# A nanobody against the D-alanyl carrier protein of Dellaglioa algida

This site on the D-alanyl carrier protein of Dellaglioa algida presents a mixed, largely helical surface, with exposed methionine, isoleucine and leucine side chains lying among amides and acids. A binder has to cover the greasy groups without stranding their polar neighbours away from water. The structures and effects described here are all computed, and none has been confirmed by experiment.

Target sequence: MNTKDKVLEILENTTDSAEVRNNLDINIFDEGLLDSMGSIQLILELQNELGIDIPISEFERSEWATPNLIIAKVESMI

Starting nanobody: QVQLQESGGGLVQPGGSLRLSCAASGSTGIILAMGWYRQAPGKQREQVATITSDGRTNYADSVKGRFTISRDNAKNTVYLQMNSLKPEDTAVYYCNAVWEPNPDGLDDSWGQGTQVTVSS

In silico complex, binder last:
């Protein structure tokens, strides 16, 4: 399974919503699909499943707001 | 500022057990997650086990079934029970706590690290 598919799977699980697969530009925070606790779960699962280090200080909602942004961010860290 | 105090590291033989503890202090905010990371010489730091304040856990595949993370929310303390230890578990283990200074960001704090050595 490629990185994009892994990220989308994790997003679907942490948001409990199929919308993240149907609209890769949906703003997950504005739509209430993810809160602070969900954001931490997302980061922890991304680190665990992909073997990457995501510094907590680099997590800002504006940079992590859509599936496309998250995919791009994660791909830059691999 | 959150300060973390680790304890419980040491030298054990393969197949042995250790229990790590990490107590958080100095916080005026809510700690959203705590966990353990480890770094062996010449390797990148890796996530070992984490637990959120609502009790969700994550484990690295290499430790599943052998390590158990738990949290005492009243004491802001996290524990890592490490059973069936192997030489490849040898590393410095770091405690991490994540908290939210504002709604658009997260911050974390790290412990000083405690050495775990698994060797005959």
């Amino acid at each position: 399974m490629n990185t994009k598919d892994k990220v989308l799977e994790i997003l679907e699980n942490t948001t409990d919503s199929a919308e993240v697969r149907n609209n890769l530009d949906i703003n997950i925070f504005d739509e209430g699909l993810l809160d602070s606790m969900g954001s931490i779960q997302l980061i922890l699962e991304l680190q665990n499943e992909l073997g990457i280090d995501i510094p907590i200080s680099e997590f800002e909602r504006s940079e992590w707001a859509t599936p496309n942004l998250i995919i791009a961010k994660v791909e830059s860290m691999i | 500022q959150v300060q973390l105090q680790e304890s419980g590291g040491g030298l054990v033989q393969p197949g042995g057990s250790l229990r790590l503890s990490c107590a958080a202090s100095g916080s005026t905010g809510i700690i959203l997650a705590m966990g353990w990371y480890r770094q062996a010489p010449g390797k990148q730091r890796e996530q070992v086990a984490t637990i959120t304040s609502d009790g969700r856990t994550n484990y690295a595949d290499s430790v599943k079934g052998r390590f158990t993370i738990s949290r005492d929310n009243a004491k802001n303390t996290v524990y890592l029970q490490m059973n069936s230890l192997k030489p490849e578990d040898t590393a410095v283990y770091y405690c991490n706590a994540v908290w939210e200074p504002n709604p658009d960001g997260l911050d974390d704090s790290w412990g000083q690290g405690t050495q775990v050595t698994v060797s005959s």

Numbering runs sequentially along each chain and follows no antibody scheme. Each round mutates the parent, meaning the best nanobody so far.

At the start, the binder's L32, T50, T52, V98 and L106 cover a hydrophobic patch formed by the target's M37, I40, L44 and I56. Beside it, the binder's framework residues Y37 and Q47 hydrogen-bond to the target's Q47, and the binder's R45 forms a salt bridge with the target's D53.

## The CDRs over the hydrophobic patch

Round 1 combines T50K and D54E in CDR2, and the variant is predicted to bind worse. In the parent, T50 rests on the target's L44, while D54 only grazes the target's M37. The variant has no reliable modelled placement, so its contacts cannot be read. A charged lysine against a leucine is a plausible liability, but the mutations are not tested separately. Both are dropped.

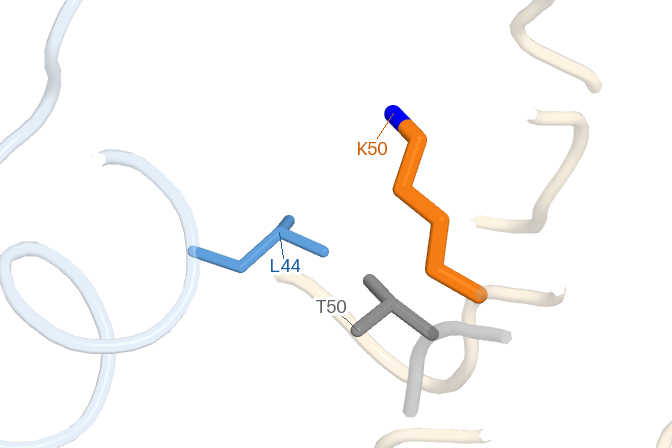
T50K beside the target's L44, with the old side chain in gray, the new one in orange and target residues in blue. Throughout, dashed lines are the polar contacts of just the one model drawn; only those that persist from model to model count as bonds in the text.

With P101A and L106F, both in CDR3, predicted affinity rises in round 2. Position 101 has no consistent contact with the target as proline or alanine. L106 lies against the target's I40, whereas F106 spreads across its S36, S39, I40, I56 and F59. The broad ring probably fills space that leucine leaves open, although P101A could contribute through the shape of the loop. The double mutant becomes the parent.

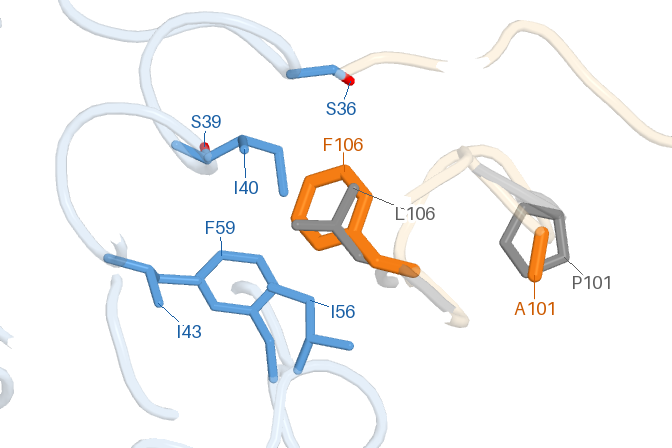
The L106F and P101A variant near the target's S36, S39, I40, I43, I56 and F59.

Round 3 pairs T52Y in CDR2 with D104E in CDR3 and is predicted to be strongly deleterious. The parent's T52 sits against the target's M37, and D104 brushes the target's F59, E60 and R61. No dependable binding geometry emerges for the variant. Tyrosine may be too large for the space that threonine occupies, but an effect of D104E cannot be excluded. Neither is kept.

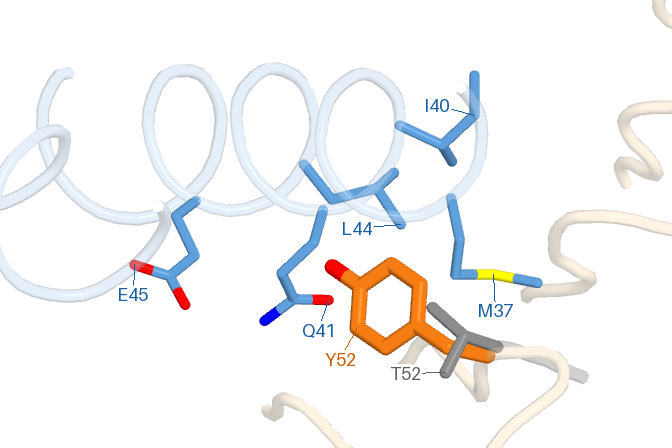
T52Y, with the variant laid onto the parent's pose, near the target's M37, I40, Q41, L44 and E45.

In round 4, A33F in CDR1 and V98I in CDR3 together are expected to reduce affinity. F33 presses on the target's I40 and L44, which alanine hardly reaches, and I98 retains valine's contacts with the target's I40 and I56. However, the binder's T50 comes off the target's L44, and its R56 comes off the target's Q41. The added bulk may be prying CDR2 away, and the parent stands.

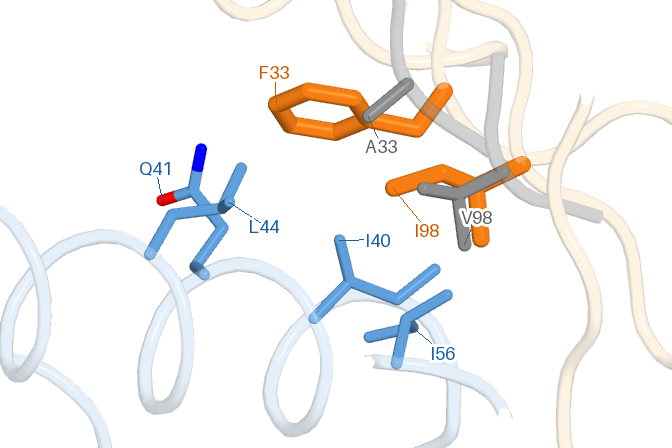
V98I and A33F with the target's I40, Q41, L44 and I56.

## Position 58 and the CDR3 contacts

Round 5 tests N58S alone in CDR2, and it is predicted to bind more weakly. Asparagine only skims the target's Q41, L44 and E45. Serine touches L44 and hydrogen-bonds to the target's N48, while the binder's A33, Q47 and R56 gain contacts with the target's I40, L44 and M37, respectively. These apparent gains do not explain the decline, and the mutation is discarded.

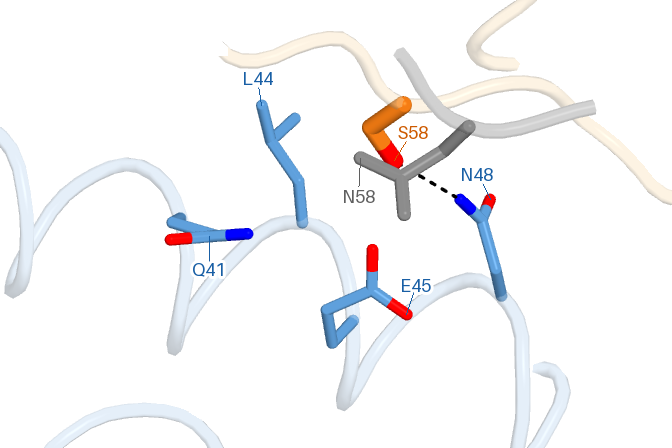
N58S among the target's Q41, L44, E45 and N48.

Predicted affinity also falls with N58D in round 6. Aspartate lies against the target's N48 and hydrogen-bonds to it, but it may bring its charge uncomfortably near the target's E45. Since neutral serine fares poorly too, charge cannot be the whole story at this position. An exposed hydrogen bond may simply earn little when water can satisfy both partners. The parent keeps N58.

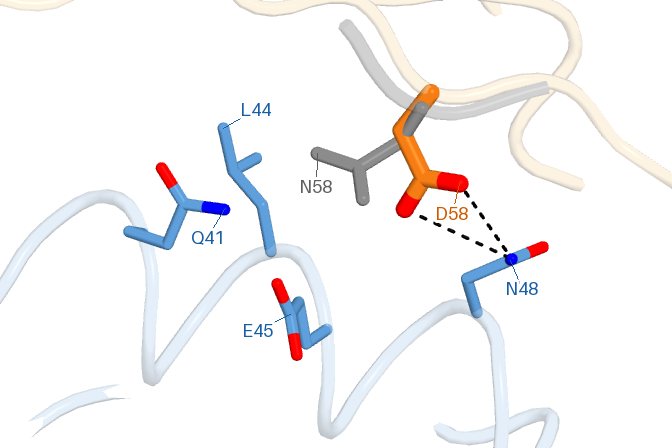
N58D with the target's Q41, L44, E45 and N48.

Round 7 returns to V98I, now by itself, and it is predicted to be beneficial. The target partners remain I40 and I56, so the extra carbon presumably fits more snugly against the same hydrophobic surface while preserving valine's β-branched shape. This suggests that the loss in round 4 comes from A33F or from its combination with I98. V98I joins the parent.

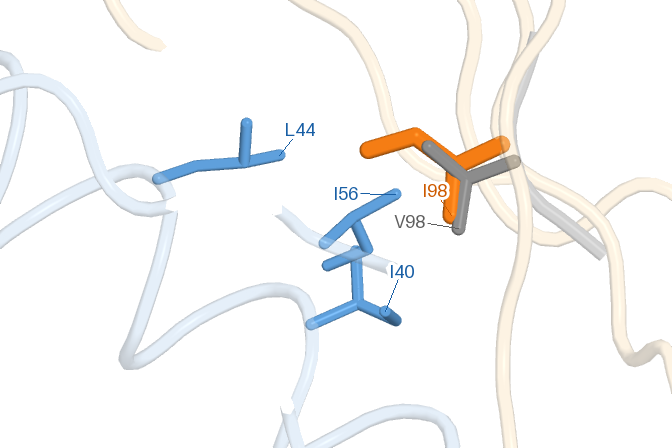
V98I beside the target's I40, L44 and I56.

Round 8 introduces S53K in CDR2 and F106Q in CDR3, and the variant is predicted to bind far worse. K53 leans on the target's M37, which serine scarcely meets. Q106 touches the target's I56 and hydrogen-bonds to its backbone, but gives up the ring's contacts with the target's S36, S39, I40 and F59. Uncovering that surface is the likelier cause, although the lysine is not tested alone. The parent is unchanged.

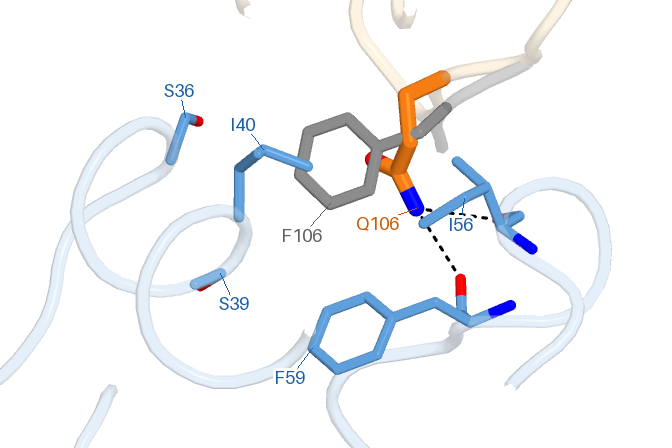
F106Q with the target's S36, S39, I40, I56 and F59.

The round 9 mutations, N58I in CDR2 and W99Y in CDR3, are expected to enhance affinity. In the current parent, N58 hydrogen-bonds to the target's Q41. Isoleucine exchanges that bond for packing against the target's L44, E45 and N48, and the hydrogen bond between the binder's Q47 and the target's Q47 also disappears. Position 99 makes no lasting target contact in either form.

Set beside serine and aspartate, the result suggests that position 58 benefits from a larger nonpolar surface, able to cover L44 and the carbon portions of its polar neighbours. An indirect contribution from W99Y remains possible, and both mutations are carried forward.

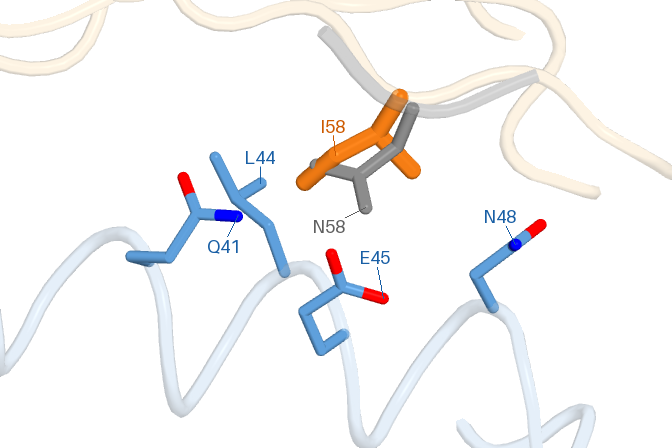
N58I against the target's Q41, L44, E45 and N48.

## CDR2 and the edge of the site

Round 10 brings I30R in CDR1 and Y59F in CDR2, a pair predicted to be neutral. Neither residue at position 30 engages the target consistently. The binder's Y59 hydrogen-bonds through its backbone to the target's N48, and its phenylalanine replacement keeps only a glancing contact there. Because that bond does not use the tyrosine hydroxyl, its loss probably reflects a small shift. The parent is retained.

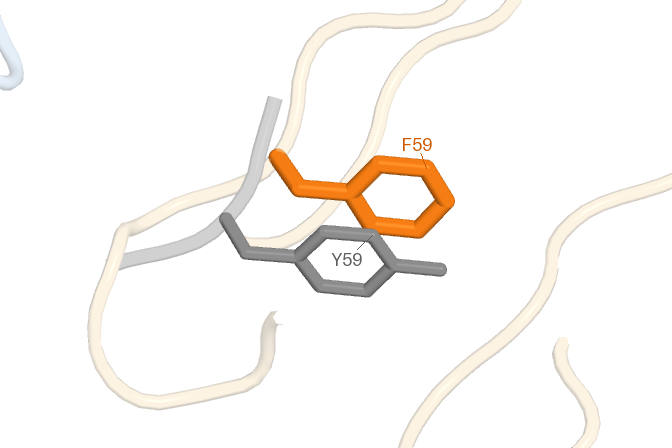
Y59F, with no target residue close enough to be drawn.

S53R, alone in round 11, leaves predicted affinity about where it is. Arginine, like serine, makes only marginal contact with the target's M37. Its charged end can probably stay in solvent, which would explain why so large a change is tolerated. It is not adopted.

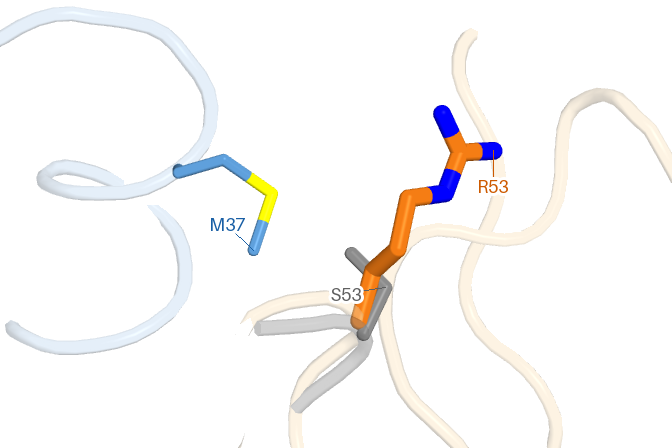
S53R near the target's M37.

In round 12, R56I is predicted to bind about as well as the parent. The binder's new isoleucine settles on the target's Q41, which arginine now only brushes, but the salt bridge from the binder's R45 to the target's D53 is lost. The two changes may offset each other, or both may matter little. R56 stays.

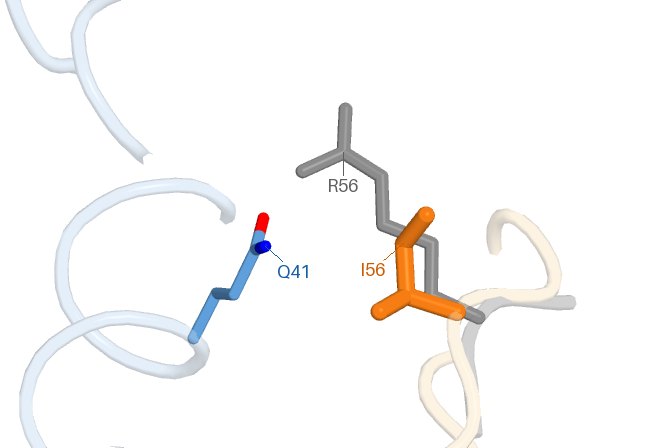
R56I beside the target's Q41.

Combining S53R and R56I in round 13 is again predicted to be neutral. The binder's R53 now rests on the target's M37, and its I56 on the target's Q41. Meanwhile, the binder's T52 loses M37, and its R45 again loses the salt bridge. Contacts seem to be redistributed without net benefit, so the parent stands.

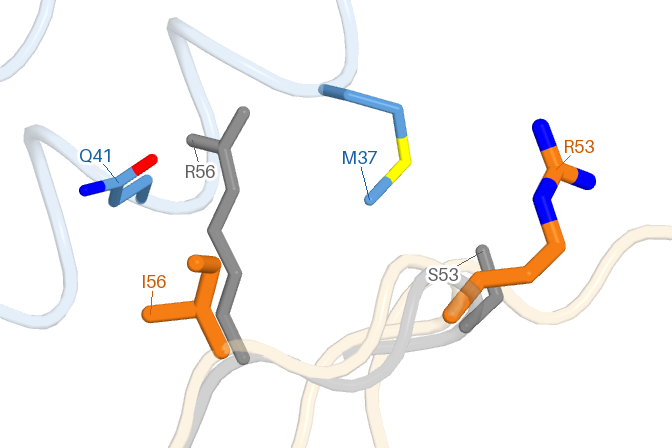
R56I and S53R with the target's M37 and Q41.

Round 14 tries T50I with R56N, and predicted affinity is essentially unchanged. I50 covers the target's L44 as threonine does, and N56 is as peripheral to the target's Q41 as arginine. The hydrogen bond between the two chains' Q47 residues returns, while the binder's D104 loses its contact with the target's R61. Position 50 appears to accept either β-branched side chain, but neither mutation is kept.

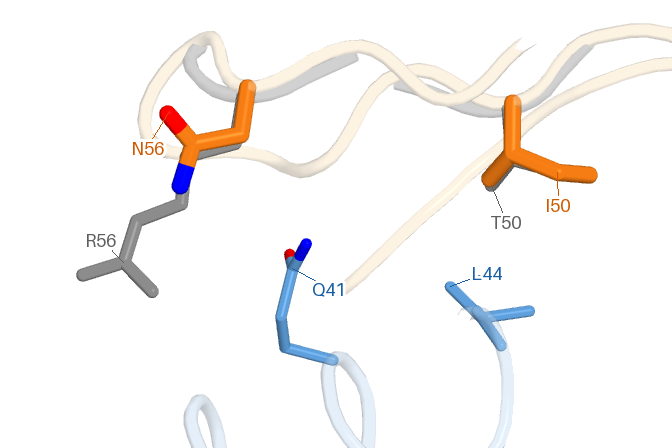
R56N and T50I with the target's Q41 and L44.

## CDR3 around the target's I56

With I98V and F106I in round 15, predicted affinity falls sharply. V98 still meets the target's I40 and I56, but reverses the gain of round 7. I106 holds on to the target's I56 and F59 while losing S36, S39 and I40. Hydrophobicity alone therefore seems insufficient at 106, where the reach of the ring probably matters, though the two mutations' shares cannot be separated. Both are dropped.

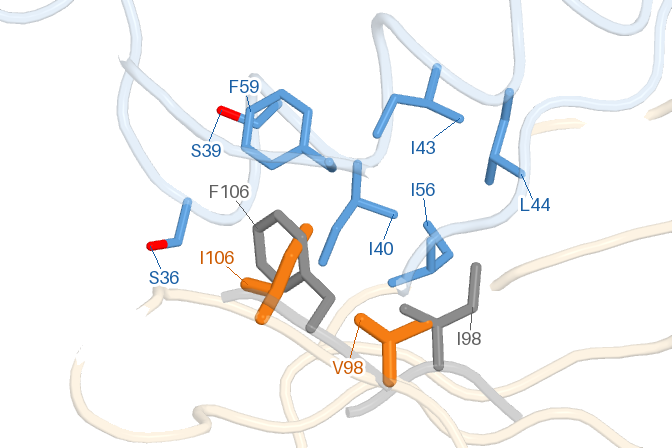
F106I and I98V among the target's S36, S39, I40, I43, L44, I56 and F59.

Round 16 couples I98V with D107P and is expected to reduce affinity greatly. Valine again keeps the same target partners. D107 lightly touches the target's I56 and S57, whereas proline has no persistent contact. The binder's neighbouring D108 also leaves the target's I56, although its Q47 gains contact with the target's L44. Proline may distort the loop, compounding the cost of the smaller residue at 98. The parent is retained.

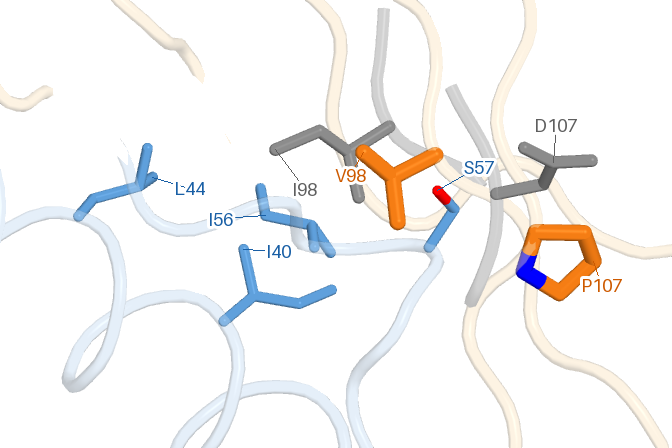
I98V and D107P near the target's I40, L44, I56 and S57.

## What the target asks of a binder

The best design is the round 9 variant, carrying N58I, V98I, W99Y, P101A and L106F. It has a confidently modelled interface and is predicted to bind far more tightly than the starting nanobody.

Final nanobody: QVQLQESGGGLVQPGGSLRLSCAASGSTGIILAMGWYRQAPGKQREQVATITSDGRTIYADSVKGRFTISRDNAKNTVYLQMNSLKPEDTAVYYCNAIYEANPDGFDDSWGQGTQVTVSS

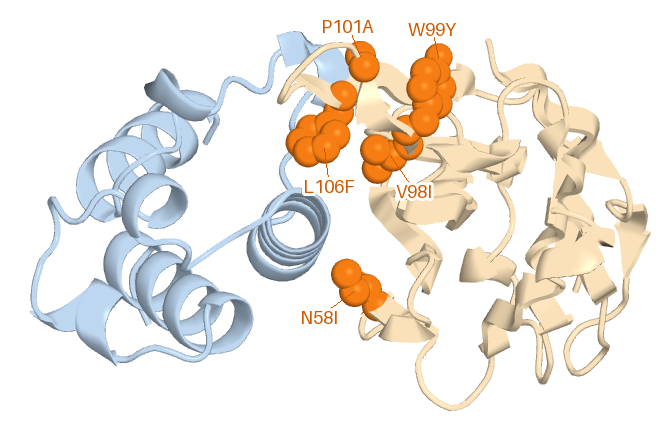
The final complex, with the target in pale blue, the binder in pale orange and side chains that differ from the start as orange spheres.

The predictions favor close nonpolar coverage of the target's I40, L44 and I56. On the binder, that means phenylalanine at 106, reaching from the target's S36 to its F59, isoleucine at 98 against the target's I40 and I56, and isoleucine at 58 across the target's L44, E45 and N48. Only the benefit of I98 is isolated, since the other two arrive with partner mutations.

The binder's L32 and T52 cover the target's M37, and a β-branched residue at 50 suits the target's L44. Polar support comes from the binder's Y37, R45 and Q47 and the backbone of its Y59, although some of these bonds can go without a net predicted loss. Binder positions 30, 53 and 56 tolerate the changes seen in the neutral rounds but show no gain.

The predictions disfavor serine or aspartate at 58 and, on evidence from paired mutations, glutamine or isoleucine at 106, large aromatics at 33 or 52, lysine at 50 and proline at 107. Overall, they favor side chains that fill the hydrophobic patch without crowding their neighbours over those that merely add a hydrogen bond.